# Antibody Fv substitutions against a DUF507 protein

The target was a DUF507-containing protein from Nitrospirota, possibly a single domain of it.

Target (residues unprefixed): MRVPKSWLPIIAKKIVSRIVSGGLVESKVPINELFRQTEALLYDELTVEDRLADEVRQILKSFDGEIERKRLDYKALFDMTKRRLIKERNIVI

Starting Fv (heavy chain H: and light chain L:, each numbered sequentially): VH: EVQLQQSGAELVKPGASVKLSCTASGFTFTDAEMHWVKQRPEQGLEWIGRIYPRNGETRYDPKFQGKATITADTSSNSAYLQVSSLTSEDTAVYYCARDDGRIVAMDYWGQGTSVTVSS VL: DIQMTQTTSSLSASLGDRVTISCRASQDIIDLLNWYQQKPDGTVKLLIYYADDLYSGVPSRFSGSGSGTDYSLTISNLEQEDVATYFCQQTLMIPSTFGGGTKLEIK

Backbone model:
Amino acid sequence: MRVPKSWLPIIAKKIVSRIVSGGLVESKVPINELFRQTEALLYDELTVEDRLADEVRQILKSFDGEIERKRLDYKALFDMTKRRLIKERNIVI
Amino acid sequence: EVQLQQSGAELVKPGASVKLSCTASGFTFTDAEMHWVKQRPEQGLEWIGRIYPRNGETRYDPKFQGKATITADTSSNSAYLQVSSLTSEDTAVYYCARDDGRIVAMDYWGQGTSVTVSS
Amino acid sequence: DIQMTQTTSSLSASLGDRVTISCRASQDIIDLLNWYQQKPDGTVKLLIYYADDLYSGVPSRFSGSGSGTDYSLTISNLEQEDVATYFCQQTLMIPSTFGGGTKLEIK
């Protein structure tokens, strides 16, 4: 994760307070729930690349023997697979 | 600005060794891989190998295994290519190039170092 | 090893032309194909990676296409600065290998 997890509540509070105090929305949920939802969204956004990398490693693990036997470039396959998943899922990195 | 500055031209005798350098600036050296590419006159490009400076791992074209040695020094942001037991076939321009780890391509190249092997 | 073949070693074209340079791999390289430009002074630049992705800062008149074993680089609206030798490269297998190059001249 690109920022420490302990920073997420601080960042979430700043975002929520700016939205509410700026009059951009009137909250239909308790402020604590909006804060919790914002924190969860930030966590998901900040960890997406790490989770994607793990998924690519799992996909390629089943091909480890072939990669070695054929002298395939693991880095090239990793990066290509990651790029495909980013495009297929419309992930913004 | 990304830059790769290569060492100057070399005139060497057969049987000797030469060590070429490539100094990087403008990016985090340990996040990238460094490649070496050989170009002989009137011939195409030959990939020699690459190094990952963070841990020193190398991959070589088998044709250059034992002939070429790629090293890196993270304290000076430099990659090196040593070519041993020089012959006329080693007369070439040698390029270093960066692979930034986000794409599988050499996106910045040094200016090239000319090595001439003559008796 | 995967052989990369550029059957046209040189070609000559006029300013403003559209030119296409071909590259064939000896086996399927699953779009792991780059294009490089080498100027007469020896300067080398990346143009295209992943067969058809334009590298940042490269003019949009350059484009890549192809799949499997057959790939192409297209230069639209040819300019004087495009005088260079163009190389394809596969990155699927070690050793990585290059095509023999296609030298482009303006007549």

All structures and binding effects described here were predicted, and none were measured.

Design 1. H:G101->Y + L:I94->Y was applied to the starting Fv. H:G101, in CDR-H3, had only grazed K75 and D79, while L:I94, in CDR-L3, had hydrogen-bonded through its backbone to R71 and rested against D73 in a target loop. The design underperformed in silico by a wide margin. No reliable pose emerged, so neither tyrosine could be singled out, and the starting Fv was kept.

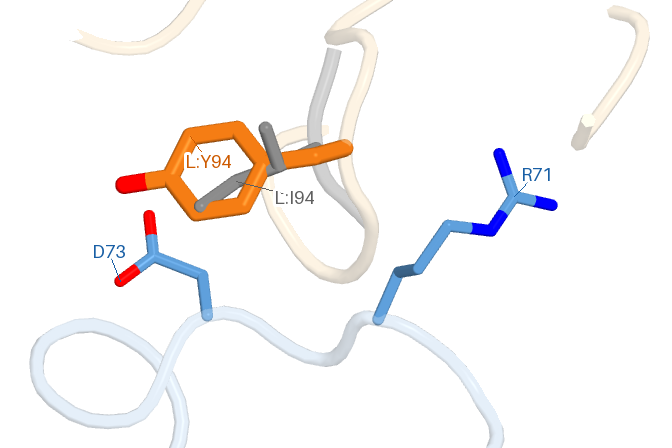
L:I94->Y is shown with R71 and D73, with the old side chain gray, the new one orange and target residues blue. Only one of the repeated predictions is pictured each time, with dashes for its possible hydrogen bonds; the text goes by what most predictions agree on, which may be fewer bonds.

Design 2. H:E33->Y replaced a CDR-H1 glutamate that had lain against the helical residue K75 without forming a salt bridge. This substitution was predicted to improve binding and was carried forward. The tyrosine kept the K75 contact, H:R50 also reached K75, and L:L32 lost touch with A76. The ring probably offered a better surface for the hydrocarbon portion of the lysine.

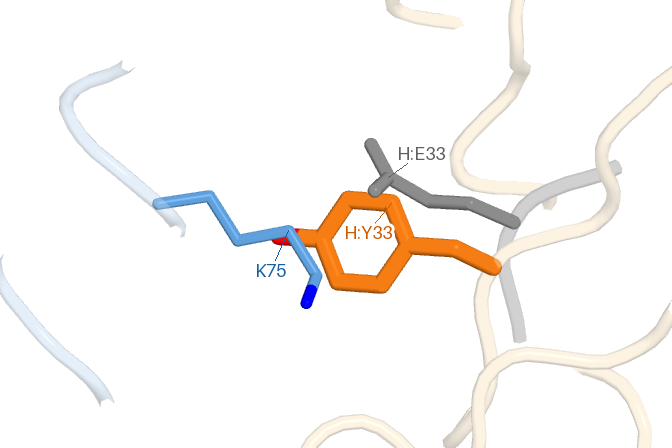
H:E33->Y is shown with K75.

Design 3. L:M93->Q + L:I94->F altered adjacent CDR-L3 residues. L:M93 had touched L72, and L:I94 had held R71 and D73. The pair outperformed design 2 in silico, making this the best design so far. L:Q93 hydrogen-bonded to the K70 backbone and contacted R71 and L72, while L:F94 kept the backbone bonds and lay across R71, L72 and D73. Elsewhere, L:I30 gained a backbone hydrogen bond to R84, L:L92 reached L77, L:L32 regained A76 and H:R50 left K75. Fuller coverage of the loop was a likely cause, although neither substitution was tested alone.

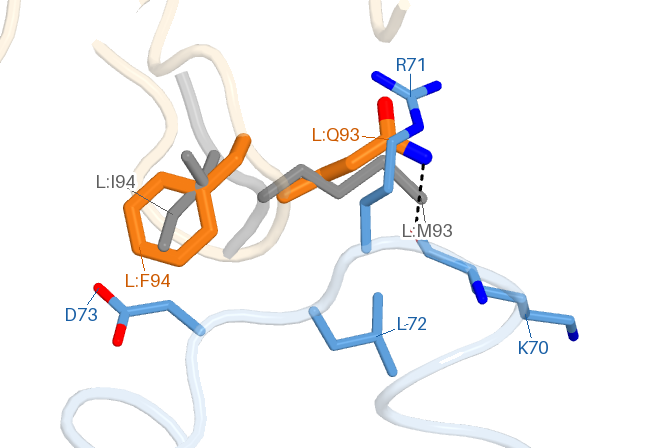
L:M93->Q + L:I94->F is shown with K70, R71, L72 and D73.

Design 4. H:R50->G + L:F94->L changed two residues that met at D73: the CDR-H2 arginine had formed a salt bridge with it, and the phenylalanine had covered it along with R71 and L72. The combination was expected to hurt binding severely, and design 3 was retained. The complex could not be modelled with confidence. Removing a charge partner and an aromatic surface together may have left the loop poorly supported.

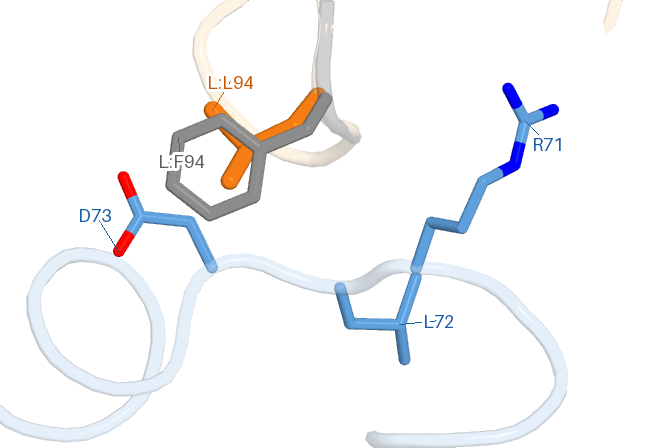
L:F94->L is shown with R71, L72 and D73.

Design 5. L:D53->W replaced the CDR-L2 aspartate that had formed salt bridges with R83 and K87 on the target helix. Predicted binding was impaired, so the substitution was dropped. The tryptophan merely leaned on R83, and H:R102 gained a backbone hydrogen bond to that residue. A bulky, uncharged ring may have been a poor match for this basic patch.

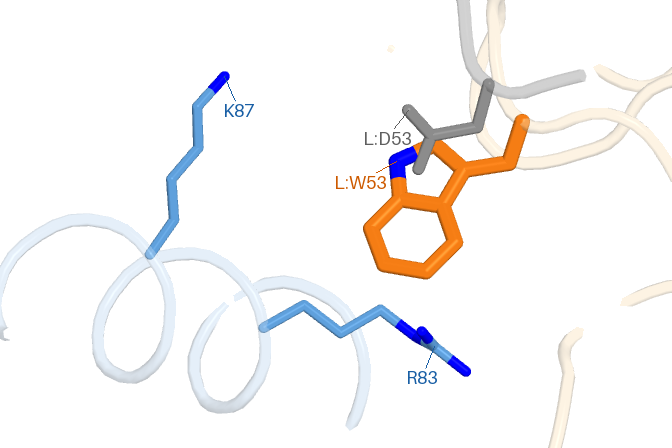
L:D53->W is shown with R83 and K87.

Design 6. H:G101->Y + L:L92->Q combined a change at the edge of K75 and D79 with one in CDR-L3, where L:L92 had contacted L72 and L77 and made a backbone bond with D73. It fell far short of design 3 in silico and was set aside. H:Y101 remained peripheral, while L:Q92 kept L72 and the backbone bond but lost L77. A polar amide plausibly fitted poorly between two leucines, though its effect was not isolated.

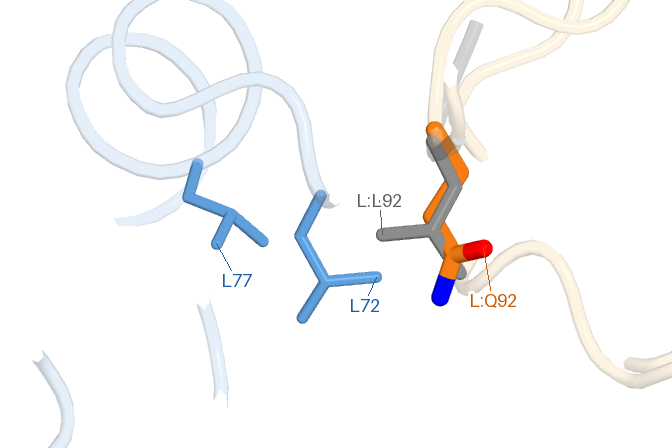
L:L92->Q is shown with L72 and L77.

Design 7. H:R102->N shortened a CDR-H3 residue that had scarcely reached D79. Predicted binding was essentially unchanged, and design 3 stood. The asparagine was just as marginal, suggesting that the arginine's charge had contributed little.

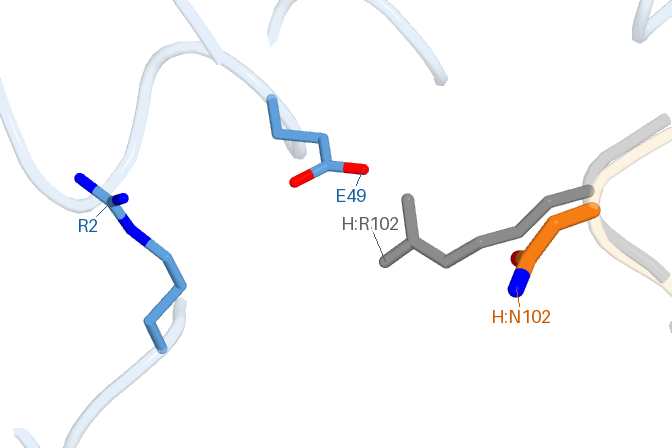
H:R102->N is shown with R2 and E49.

Design 8. H:D100->T + H:R102->Y + L:T91->A changed three peripheral residues. H:D100 had no consistent target contact, H:R102 had brushed D79, and L:T91 had brushed D73 and A76. The design performed on a par with design 3 in silico and was not adopted. All three replacements stayed peripheral, which probably explained the tolerance. L:Y50 gained hydrogen bonds to the backbones of D79 and M80, while H:I103 lost its backbone bond to K75.

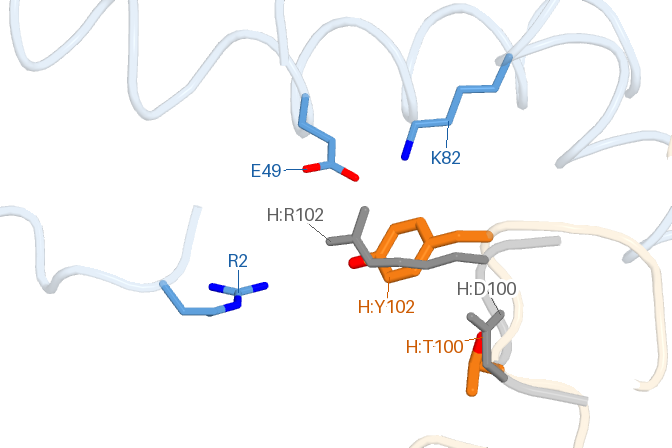
H:D100->T + H:R102->Y is shown with R2, E49 and K82.

Design 9. H:G101->D + L:F94->Y put an acid at the glycine bordering K75 and D79 and added a hydroxyl to the ring covering R71, L72 and D73. The pair was expected to hurt binding and was discarded. H:D101 stayed marginal, although H:D100 and H:V104 picked up contacts with K75. L:Y94 hydrogen-bonded to D73 and kept its backbone bonds, but no longer rested on R71 or L72. H:R50 lost its salt bridge with D73, and L:L92 lost L77. The hydroxyl may have competed with H:R50 for D73, trading several interactions for one.

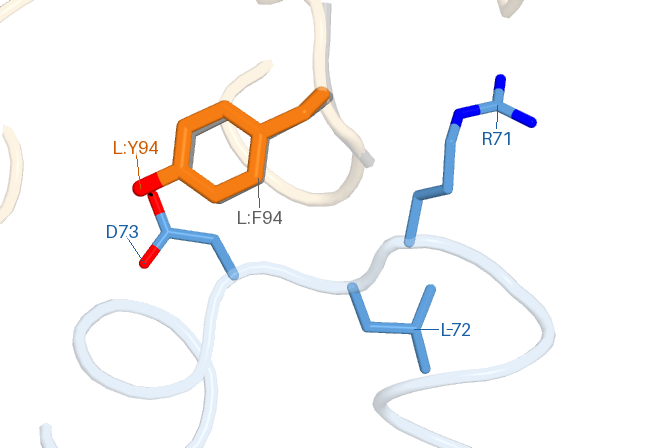
L:F94->Y is shown with R71, L72 and D73.

Design 10. H:R102->S + L:I30->F + L:F94->T altered the arginine near D79, the CDR-L1 residue whose backbone had bonded to R84, and the ring over the target loop. A large impairment of binding was predicted, leaving design 3 in place. H:S102 made no lasting contact, L:F30 touched M80 but lost R84, and L:L92 lost L77. L:T94 kept only the backbone bonds to R71. Since position H:102 had tolerated other residues, the light-chain changes were the likelier cause, with threonine perhaps too small and polar to cover the loop.

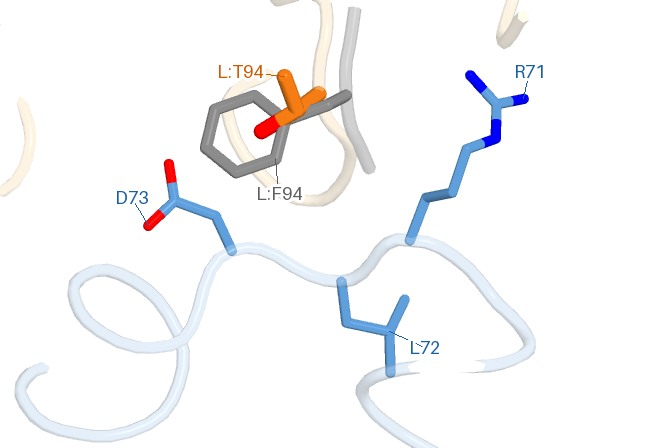
L:F94->T is shown with R71, L72 and D73.

Design 11. H:Y33->N + L:D53->P removed the ring against K75 and the acid paired with R83 and K87. In silico the result was about level with design 3, which was kept. H:N33 had no stable contact, and L:P53 rested on R83. H:D99 and H:I103 lost their bonds to K75, H:V104 shifted from D79 to K75, L:D31 reached M80 and L:Y50 hydrogen-bonded to D79. These contacts did not readily explain the tolerance. The L:D53 salt bridges appeared dispensable in this setting, so tryptophan's bulk may have mattered in design 5.

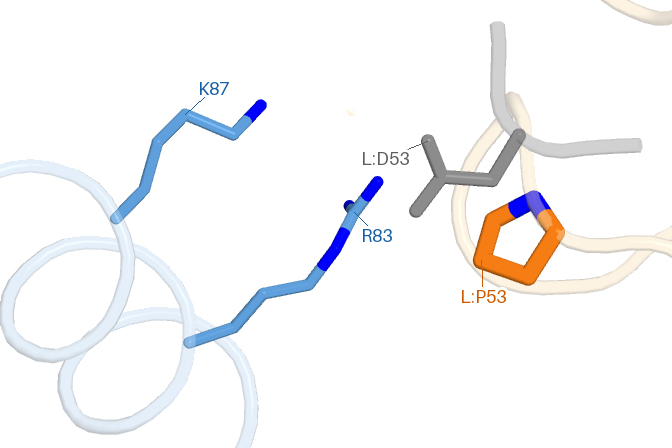
L:D53->P is shown with R83 and K87.

Design 12. H:Y33->D + L:F94->T replaced the aromatic residues on K75 and on the R71–D73 loop with small polar ones. The design underperformed heavily in silico and was not pursued. It yielded no dependable pose. L:F94->T had now appeared in two strongly disfavored designs, consistent with a need for nonpolar bulk there, although H:D33 could also have contributed.

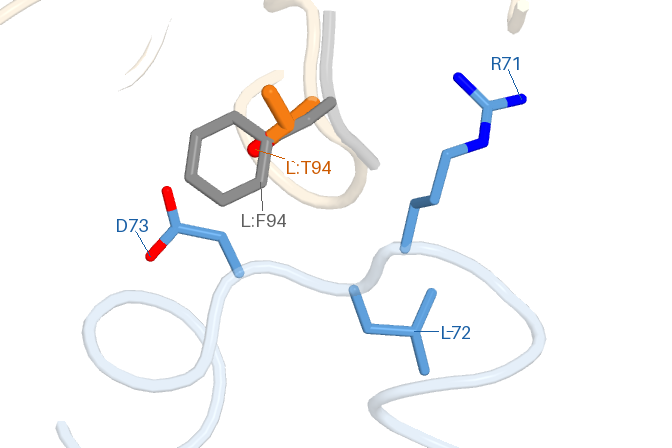
L:F94->T is shown with R71, L72 and D73.

Design 13. L:L32->Y + L:Y50->F + L:L92->D changed all three light-chain CDRs. L:L32 had contacted A76 and M80, L:Y50 had lain along D79, M80 and R83, and L:L92 had engaged L72, D73 and L77. The set was expected to hurt binding greatly, and design 3 remained the best design so far. The pose was too uncertain to assign contacts. Crowding near M80 or a charge among the target's leucines were possible causes, the latter in keeping with design 6.

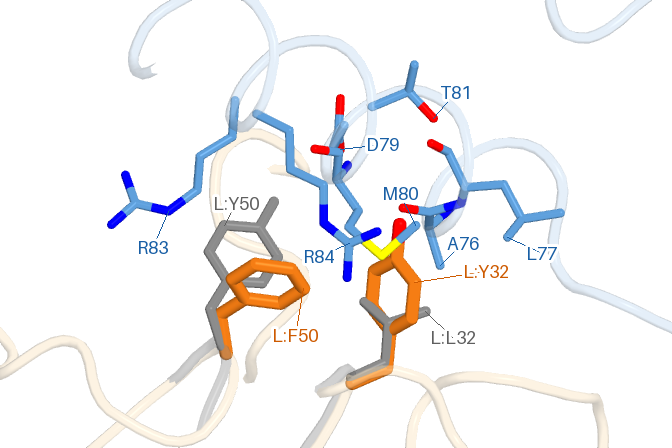
L:L32->Y + L:Y50->F, overlaid on the earlier design's pose, is shown with A76, L77, D79, M80, T81, R83 and R84.

Design 14. H:R59->Q + H:G101->Y changed a CDR-H2 residue that had grazed R71 and the glycine beside K75 and D79. No appreciable change in binding was predicted, so design 3 was retained. H:Q59 made no persistent contact, and H:Y101 again stayed at the margin. Its tolerance here pointed to L:I94->Y and L:L92->Q as the likelier liabilities in designs 1 and 6.

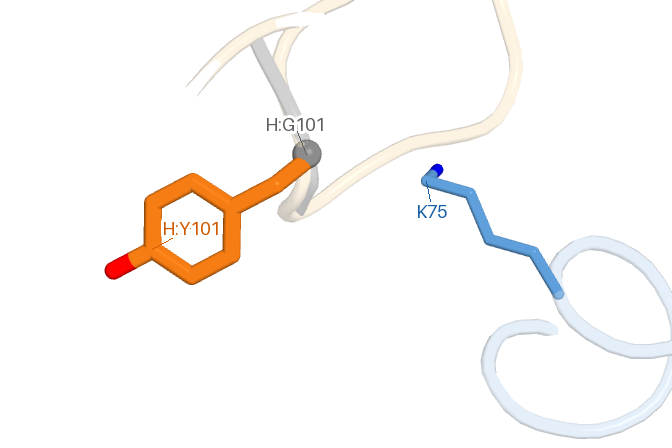
H:G101->Y is shown with K75.

Design 15. H:D99->Y + H:G101->S + H:V104->G remodelled CDR-H3. H:D99 had formed a salt bridge with K75, H:G101 had skirted K75 and D79, and H:V104 had contacted A76 and D79. The design outperformed design 3 in silico and was adopted. H:Y99 lay against K75 and D79 and hydrogen-bonded to D79, while H:S101 hydrogen-bonded to K75. H:G104 had no regular contact, H:I103 lost its bond to K75, and L:L32 lost A76. The glycine may have made room for a tyrosine spanning both charged residues, but the three effects were not separated.

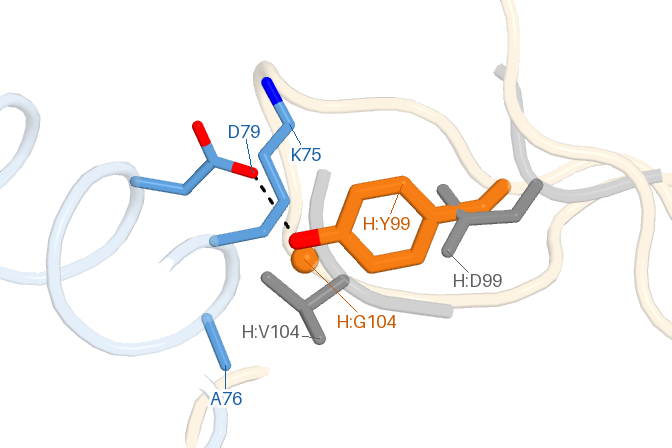
H:D99->Y + H:V104->G is shown with K75, A76 and D79.

Design 15 was the best overall, carrying H:E33->Y + H:D99->Y + H:G101->S + H:V104->G + L:M93->Q + L:I94->F. It far outperformed the starting Fv in silico, with moderate confidence in the predicted interface.

Final Fv: VH: EVQLQQSGAELVKPGASVKLSCTASGFTFTDAYMHWVKQRPEQGLEWIGRIYPRNGETRYDPKFQGKATITADTSSNSAYLQVSSLTSEDTAVYYCARYDSRIGAMDYWGQGTSVTVSS VL: DIQMTQTTSSLSASLGDRVTISCRASQDIIDLLNWYQQKPDGTVKLLIYYADDLYSGVPSRFSGSGSGTDYSLTISNLEQEDVATYFCQQTLQFPSTFGGGTKLEIK

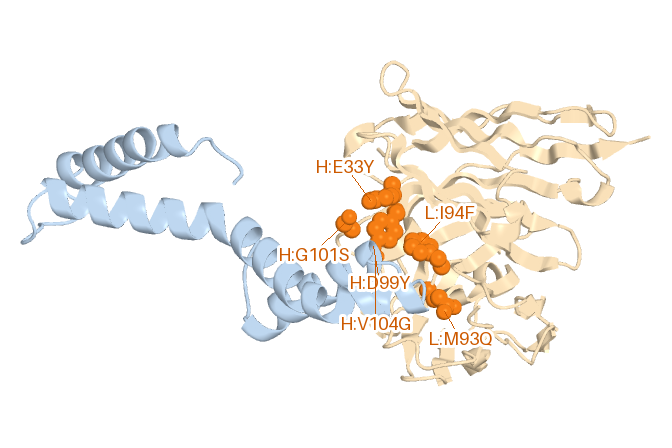
The final complex is shown with the target pale blue, the binder pale orange and side chains differing from the start as orange spheres.

The predictions favored a binder that held both the R71–D73 loop and the helix following it. At the loop, they favored phenylalanine at L:94, glutamine at L:93 and leucine at L:92, with CDR-L3 backbone bonds to R71 and D73. The salt bridges from H:R50 to D73 and from L:D1 to R71 were retained, though the latter was never tested. Around K75 and D79, the preferred arrangement was uncharged, with tyrosines at H:33 and H:99, serine at H:101 and glycine at H:104. Farther along the helix, L:I30, L:L32 and L:Y50 covered M80, and L:D53 paired with R83 and K87, although proline was tolerated there in one combination. H:59, H:100, H:102 and L:91 appeared permissive. The predictions argued against tryptophan at L:53 and, from combined substitutions only, against polar residues at L:92, tyrosine or threonine at L:94, and removing H:R50 together with the L:F94 ring.